The starting design is a 67-residue minibinder of three helices and two strands, set against a UTRA domain-containing protein from Erysipelotrichaceae.

Target sequence: MYRIKRLYYLDGKPYIYFTHYLPGNIKLDHIEDDNAFSIYMQLYKNKQFISNFHDEFYIEEPEEYILKALELEKGPLLGRKRMTYNENGEVIEVSFAQYNTKIHHYVIDYQA

Starting design: QIDAREALRLLRSPDFEEILRQFSDKEKYELKRGLHKLEAGNPDGKLRQRVMIYRDGDDRPIFIYRN

This is the structural model for those sequences.
Amino acid sequence: MYRIKRLYYLDGKPYIYFTHYLPGNIKLDHIEDDNAFSIYMQLYKNKQFISNFHDEFYIEEPEEYILKALELEKGPLLGRKRMTYNENGEVIEVSFAQYNTKIHHYVIDYQA
Amino acid sequence: QIDAREALRLLRSPDFEEILRQFSDKEKYELKRGLHKLEAGNPDGKLRQRVMIYRDGDDRPIFIYRN
Repeated sequence: MYRIKRLYYLDGKPYIYFTHYLPGNIKLDHIEDDNAFSIYMQLYKNKQFISNFHDEFYIEEPEEYILKALELEKGPLLGRKRMTYNENGEVIEVSFAQYNTKIHHYVIDYQA
Repeated sequence: QIDAREALRLLRSPDFEEILRQFSDKEKYELKRGLHKLEAGNPDGKLRQRVMIYRDGDDRPIFIYRN
């Protein structure tokens, strides 16, 4: 299993801290520069074709190392747990994200 | 430019392999940008990232990406 930690900056400001868990049989030997790296492209390259996401949102007090990475003194922050499923109904990635929503809110557009 | 919705549509397209094979380097970059927006909740603005990769059971990163 891989554990991948990502710090997203939005227009130069530290915005999201991600922790991703991938199966150990995923091959990451084509790791590009940081702006080209895509979890979903890595899944595709490993023949894991995304079917759907399951997202859970909650308010959390993040651990200190997350606050430090985001340049914040305290929470709470918007948390997201995402489970990514393949076409066989198997979980192929789980992620946890902490958002500084003072920089930008979360946007979801649903298709009816 | 490719937003989160378009990135997901392309990724799930039945002919995605053919589409990706025909993309220029610029188009591949724009797709990865759209996938970043899909991960992030589709914010307005430019996303950049730092990445650290750890193998399970090991506290040492095997790769570190920096902007």

The binder's first strand pairs with target residues Met1 to Asp11. Its third helix lies across target Tyr8, Tyr40 and Met41, where binder Glu39 forms a salt bridge with target Arg6. All structures and outcomes here are computed, not measured, each effect coming from a comparison of predicted interfaces. Every variant is built on and judged against the incumbent, the best design so far.

The first variant combines p.Leu35Arg and p.Arg66Glu. Binder Leu35 rests on target Tyr40 and Met41, while Arg66 grazes target Asp34. The pair is predicted to diminish binding sharply, and no reliable pose emerges. A charge on that hydrophobic patch is a plausible cause.

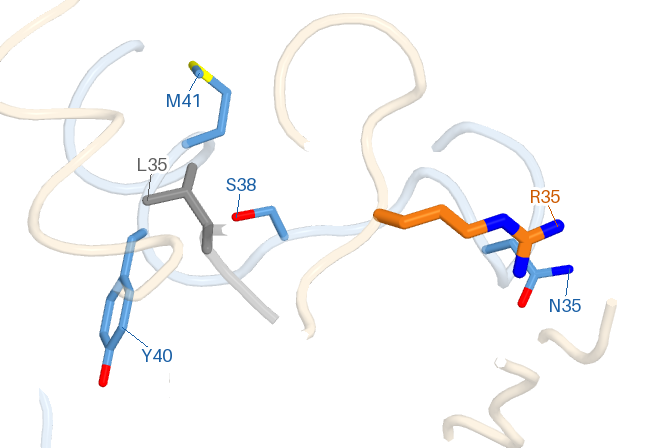
p.Leu35Arg, overlaid on the incumbent's pose near target Tyr40 and Met41, with the old side chain gray, the new one orange and target residues blue. Throughout, dashed lines are the polar contacts of just the one model drawn; the text counts only contacts that most of the models share.

In p.Gly45His with p.Arg50Gln, the glycine skims target Leu10 and Asp11, and the arginine pairs with target Leu7 and leans on Tyr9. The modelled interaction gets weaker. Binder His45 finds no stable partner, and Gln50 keeps only the backbone pairing. Possibly the loop prefers glycine's flexibility.

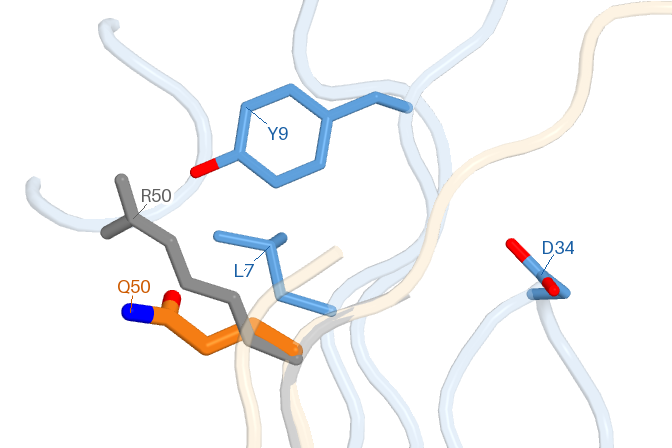
p.Arg50Gln beside target Leu7, Tyr9 and Asp34.

Next come p.Phe16Ala, at a ring covering target Met41 and Tyr44, and p.Asn42Ser, at the fringe of target Val107. The predicted effect is negative. Binder Ala16 reaches only target Tyr44 and Ser42 stays peripheral, so lost hydrophobic cover may be responsible.

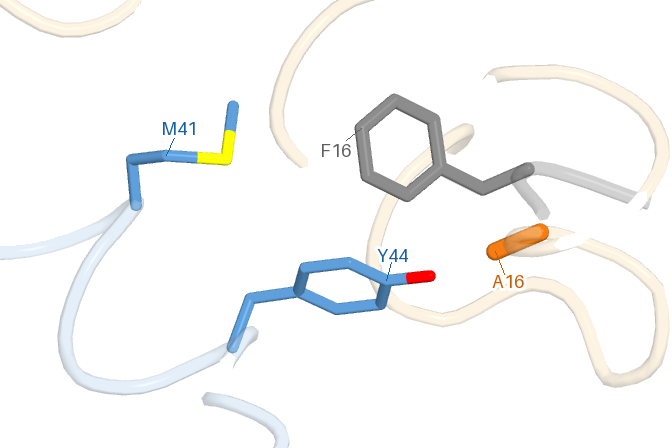
p.Phe16Ala beside target Met41 and Tyr44.

The substitution p.Glu39Lys replaces the partner of target Arg6 and Tyr8, while p.Tyr54Asp removes a ring lying on target Arg3 and Lys5. Together they are computed to be highly unfavorable, leaving the binder's placement uncertain. Lysine would face target Arg6 with a like charge, and aspartate generally suits strands poorly.

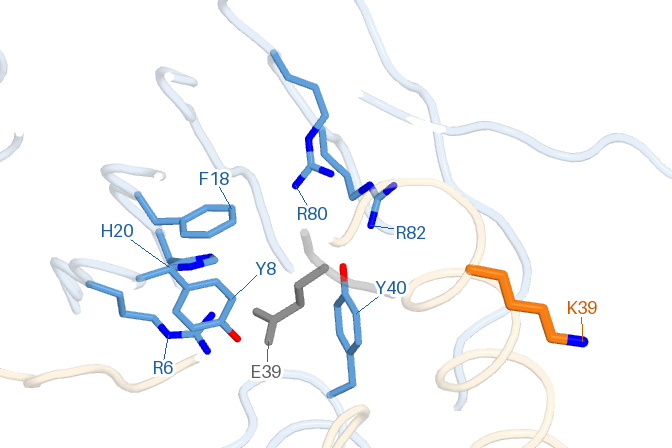
p.Glu39Lys, overlaid on the incumbent's pose, among target Arg6, Tyr8, Arg80 and Arg82.

Another variant pairs p.Lys46Glu with p.Gln49Ser. The lysine binds target Asp11 through its backbone; the glutamine hydrogen-bonds to target Arg6, Asp34, Asn35 and Phe37. This is predicted to boost binding greatly, and it becomes the incumbent. Binder Glu46 keeps the backbone bonds, Ser49 fits against target Arg6 and Tyr8, and His36 gains bonds to target Tyr8 and Asn35. The smaller serine may let the helix settle, though neither substitution is tested alone.

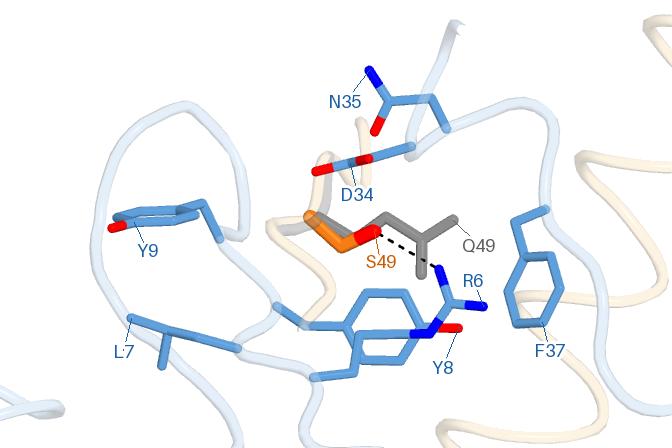
p.Gln49Ser among target Arg6, Tyr8, Asp34, Asn35 and Phe37.

With p.Leu38Met and p.Gly41Pro, the changes fall on a leucine touching target Tyr40 and Phe53 and a glycine that began backbone-bonded to target Val107. The predicted effect is strongly negative, with no dependable pose. Proline lacks an amide hydrogen and restricts the backbone, which could disrupt the turn after the helix.

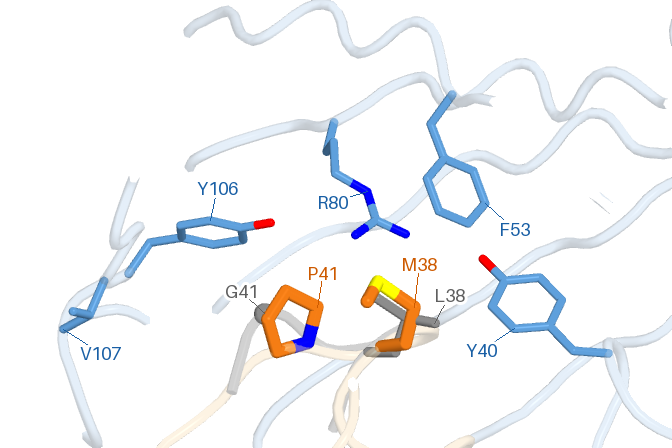
p.Leu38Met and p.Gly41Pro near target Tyr40, Phe53 and Val107.

In the first helix, p.Leu8Phe enlarges a residue just brushing target Phe53, and p.Arg12Glu replaces one bonded to the backbone of target Ile50 and Ser51. The combination is predicted to be harmful. Binder Phe8 reaches target Ile50 and Phe53, but Glu12 loses contact, probably because glutamate cannot donate hydrogen bonds to backbone carbonyls.

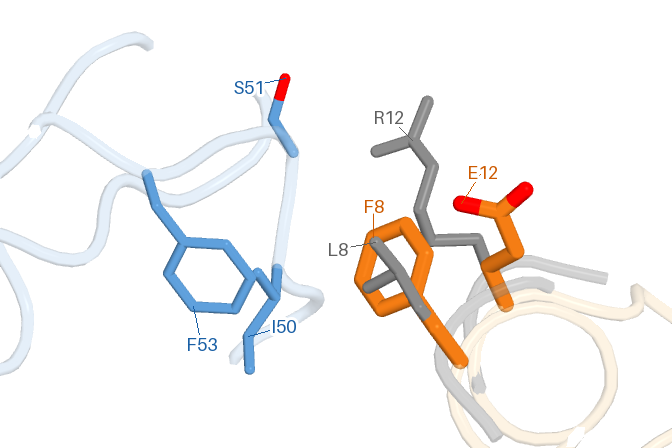
p.Leu8Phe and p.Arg12Glu beside target Ile50, Ser51 and Phe53.

The pair p.His36Ser and p.Glu46Arg alters the histidine bonded to target Tyr8 and Asn35 and the glutamate backbone-bonded to target Asp11. It is computed to be unfavorable. Binder Ser36 still touches target Tyr8 but seems too short for either hydrogen bond, and Arg46 gains no salt bridge.

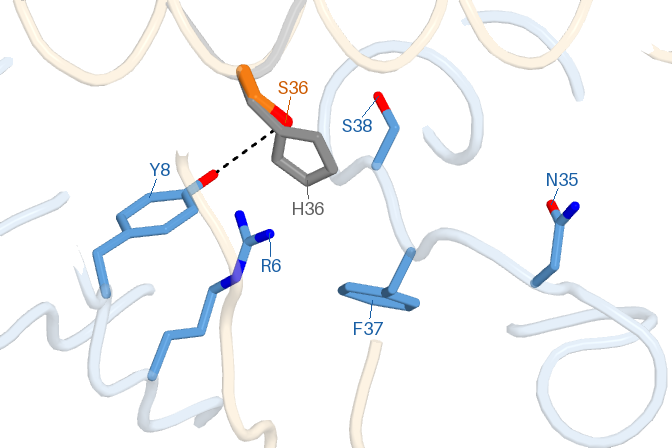
p.His36Ser near target Tyr8, Asn35 and Phe37.

The same histidine changes in p.His36Gln, joined by p.Ile64Val at a contact with target Leu28. The modelled interaction gets stronger, and both substitutions pass into the incumbent. Binder Gln36 lies on target Tyr8 and bonds to the backbone of Asn35 and Phe37, while Val64 loses touch. A long, flexible amide seems well suited to this target loop.

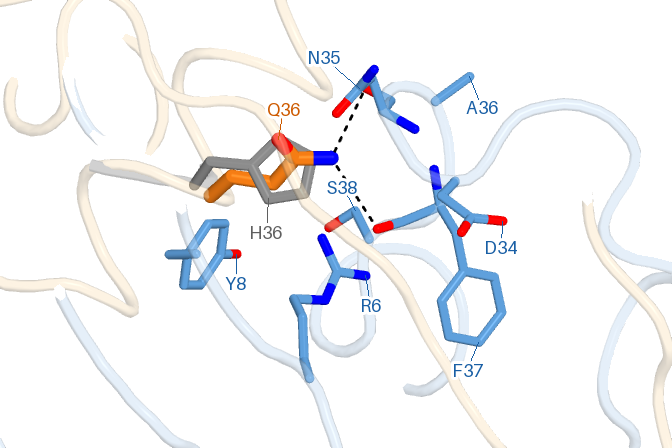
p.His36Gln near target Tyr8, Asn35 and Phe37.

Then p.Leu20Ile changes a contact with target Met41, and p.Gly45Leu revisits the glycine near target Leu10 and Asp11. Binding is predicted to diminish greatly. Binder Ile20 loses its contact. Leu45 meets target Leu10, Tyr15 and His104, but binder Pro43 leaves target Leu10, suggesting that the added bulk displaces the loop.

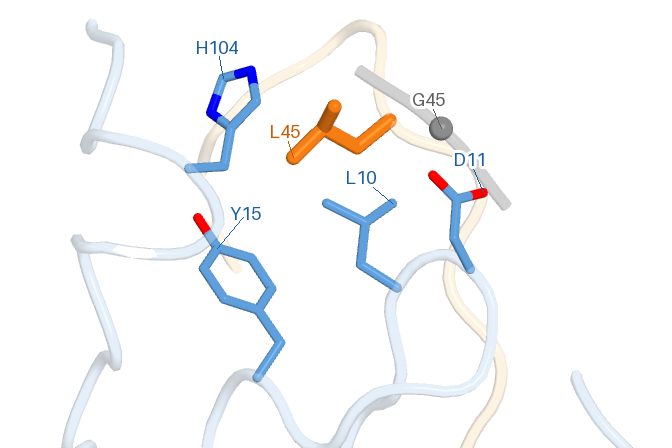
p.Gly45Leu among target Leu10, Asp11, Tyr15 and His104.

The substitution p.Arg5Thr, at a position now without a stable partner, accompanies p.Pro43Thr, whose ring nestles against target Leu10, Tyr15 and His104. The result is computed to be very unfavorable. Binder Thr5 touches target Gln111, but Thr43 retains only target Leu10. Proline probably supplies both shape and stiffness here.

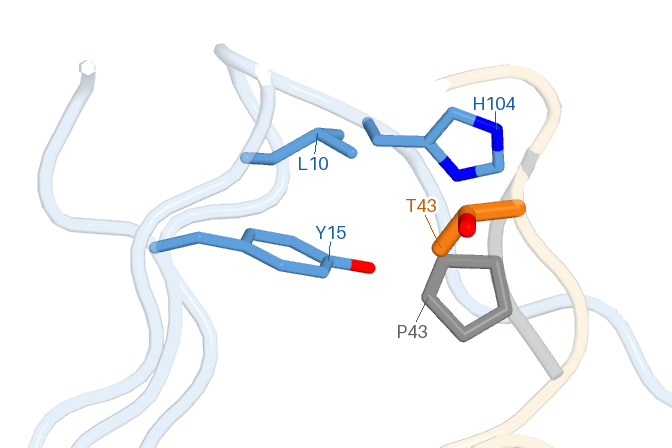
p.Pro43Thr beside target Leu10, Tyr15 and His104.

In p.Leu31Trp with p.Ala40Trp, large rings replace a leucine on target Met41 and an alanine backbone-bonded to target Tyr99. This is predicted to be very harmful, and the binder cannot be placed with confidence. Crowding at either site is the likely explanation.

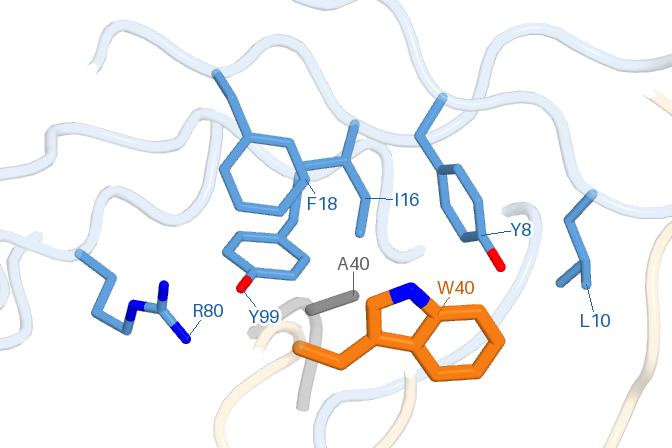
p.Ala40Trp among target Tyr8, Phe18, Arg80 and Tyr99.

The substitutions p.Arg12Asn and p.Met52Ser affect the arginine bonded to target Ile50 and Ser51 and a strand residue paired with target Lys5. The modelled interaction gets much weaker. Binder Ser52 preserves the pairing, whereas Asn12 loses contact. Asparagine may lack the reach, and serine may make a less stable strand.

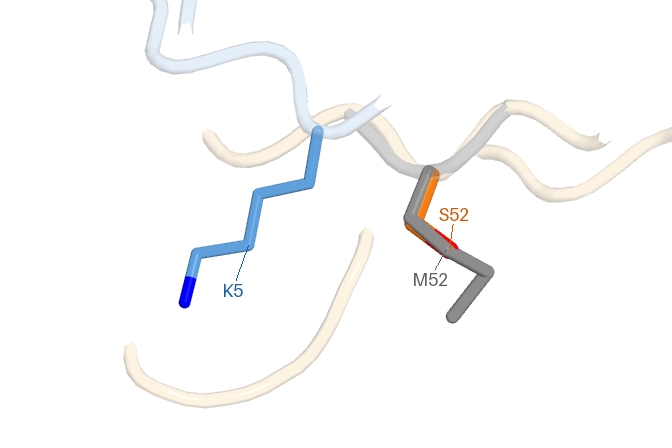
p.Met52Ser beside target Lys5.

A further variant joins p.Arg50Lys, at the residue on target Leu7 and Tyr9, to p.Tyr65Phe, at a ring only skimming target Ile31 and Asp34. It is predicted to be helpful and becomes the incumbent. Binder Phe65 settles on target Ile31 and Phe37, perhaps more easily without a hydroxyl to bury, and Lys32 gains a salt bridge with target Asp34. Lys50 gives up target Tyr9, as Gln50 did, so that contact appears dispensable.

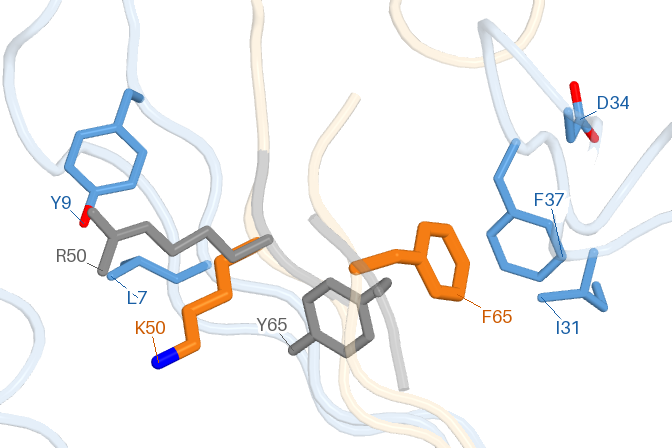
p.Arg50Lys and p.Tyr65Phe with target Leu7, Tyr9, Ile31 and Phe37.

With p.Leu38Ile and p.Gly41Asp, the leucine on target Tyr40 and Phe53 changes alongside the glycine, now loosely touching target Tyr99 and its surroundings. The predicted effect is negative. Binder Ile38 keeps its contacts and Asp41 bonds to target Tyr15, but Glu39 loses its bond to target Tyr8. A side chain in this turn may shift the helix end.

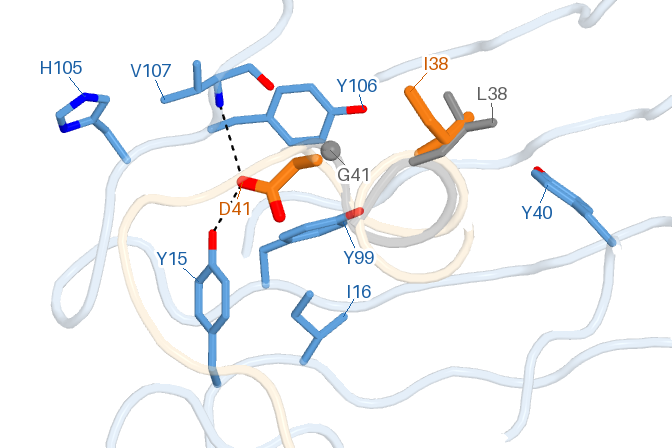
p.Gly41Asp and p.Leu38Ile near target Tyr15, Tyr40, Tyr99 and Tyr106.

The pair p.Tyr29Gln and p.Arg55Ile replaces a ring on target Asn35 and Ala36 and an arginine grazing target Met1 to Arg3. It is predicted to diminish binding substantially. Binder Gln29 retains only target Asn35, and Ile55 meets target Tyr2 as Ile62 leaves it. These modest shifts do not readily explain so large an effect.

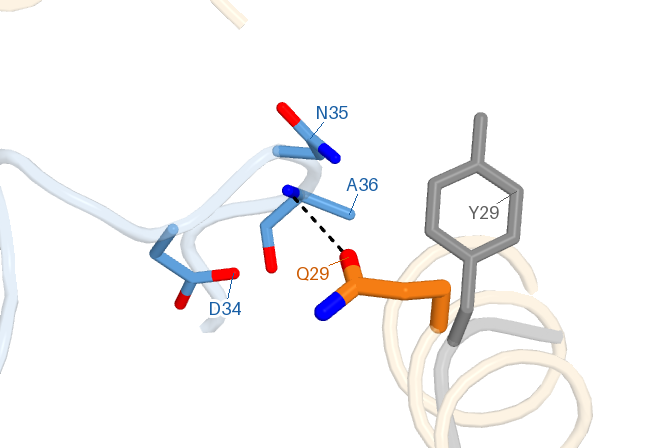
p.Tyr29Gln beside target Asp34, Asn35 and Ala36.

In p.Arg12Trp with p.Gly41Thr, the arginine bonded to target Ser51 and the glycine near target Tyr99 both change. The outcome is computed to be strongly unfavorable. Binder Trp12 bonds to target Ile50 instead, and Thr41 to target Tyr15, while Glu39 slips from target Phe18 and His20. Again, filling the turn may disturb the helix end.

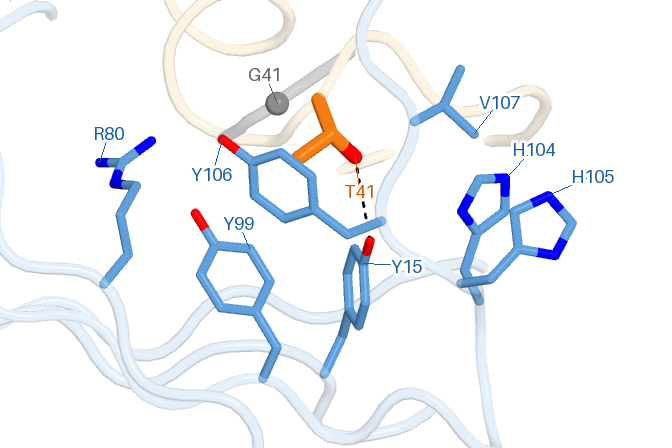
p.Gly41Thr near target Tyr15, Tyr99 and Tyr106.

The substitution p.Leu11Val shortens a residue at the edge of target Ile50, and p.Val51Met lengthens one seated on target Arg6 and Phe37. The modelled interaction gets far weaker. Binder Val11 has no lasting contact. Met51 adds target Ile4, but binder Lys32 and Asn67 lose bonds to target Asn35 and Asp34, so methionine may push that loop away.

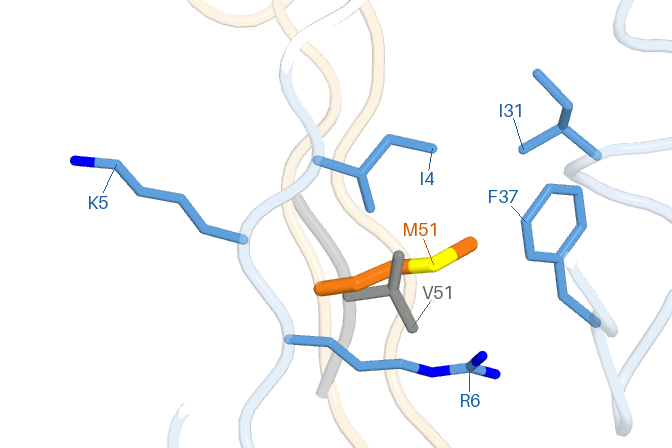
p.Val51Met among target Ile4, Arg6 and Phe37.

The pair p.Arg12Thr and p.Glu46Ile changes the arginine on target Ser51 and the glutamate backbone-bonded to the like-charged target Asp11. It is predicted to be harmful. Binder Ile46 keeps those bonds without the repulsion, but Thr12 merely brushes target Ile50. Losing arginine's reach may outweigh any relief.

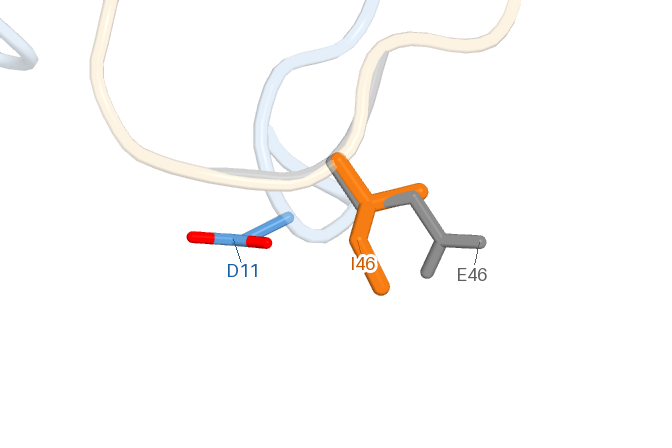
p.Glu46Ile beside target Asp11.

The best design overall carries p.His36Gln, p.Lys46Glu, p.Gln49Ser, p.Arg50Lys, p.Ile64Val and p.Tyr65Phe. Its interface is confidently modelled, and it is predicted to bind far better than the starting design.

Final design: QIDAREALRLLRSPDFEEILRQFSDKEKYELKRGLQKLEAGNPDGELRSKVMIYRDGDDRPIFVFRN

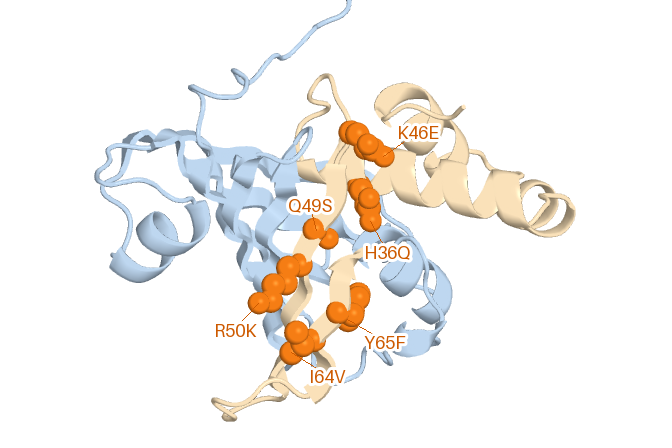
The final complex, with the target pale blue, the binder pale orange and side chains that differ from the start as orange spheres.

Since substitutions come in pairs, preferences at single positions remain inferences. The predictions favor a binder strand paired along target Met1 to Asp11, with compact Ser49 and Val51 facing target Arg6. They favor an acidic binder Glu39 for target Arg6 and Tyr8, and hydrophobic cover for target Tyr40, Met41, Tyr44 and Phe53 from binder Phe16 and leucines 20, 31, 35 and 38. Around the target's Ile31 to Phe37 stretch, they favor binder Gln36 as a hydrogen-bonding partner, Lys32 opposite target Asp34, and rings at binder positions 29 and 65. Binder Arg12 is best kept as a long donor to the backbone of target Ser51, and Pro43 as the contact with target Leu10, Tyr15 and His104.

The predictions disfavor charge on the hydrophobic patch, a positive residue facing target Arg6, extra bulk at binder positions 31, 40 and 51, and replacement of binder Gly41 or Gly45, even when the new side chain makes contacts of its own.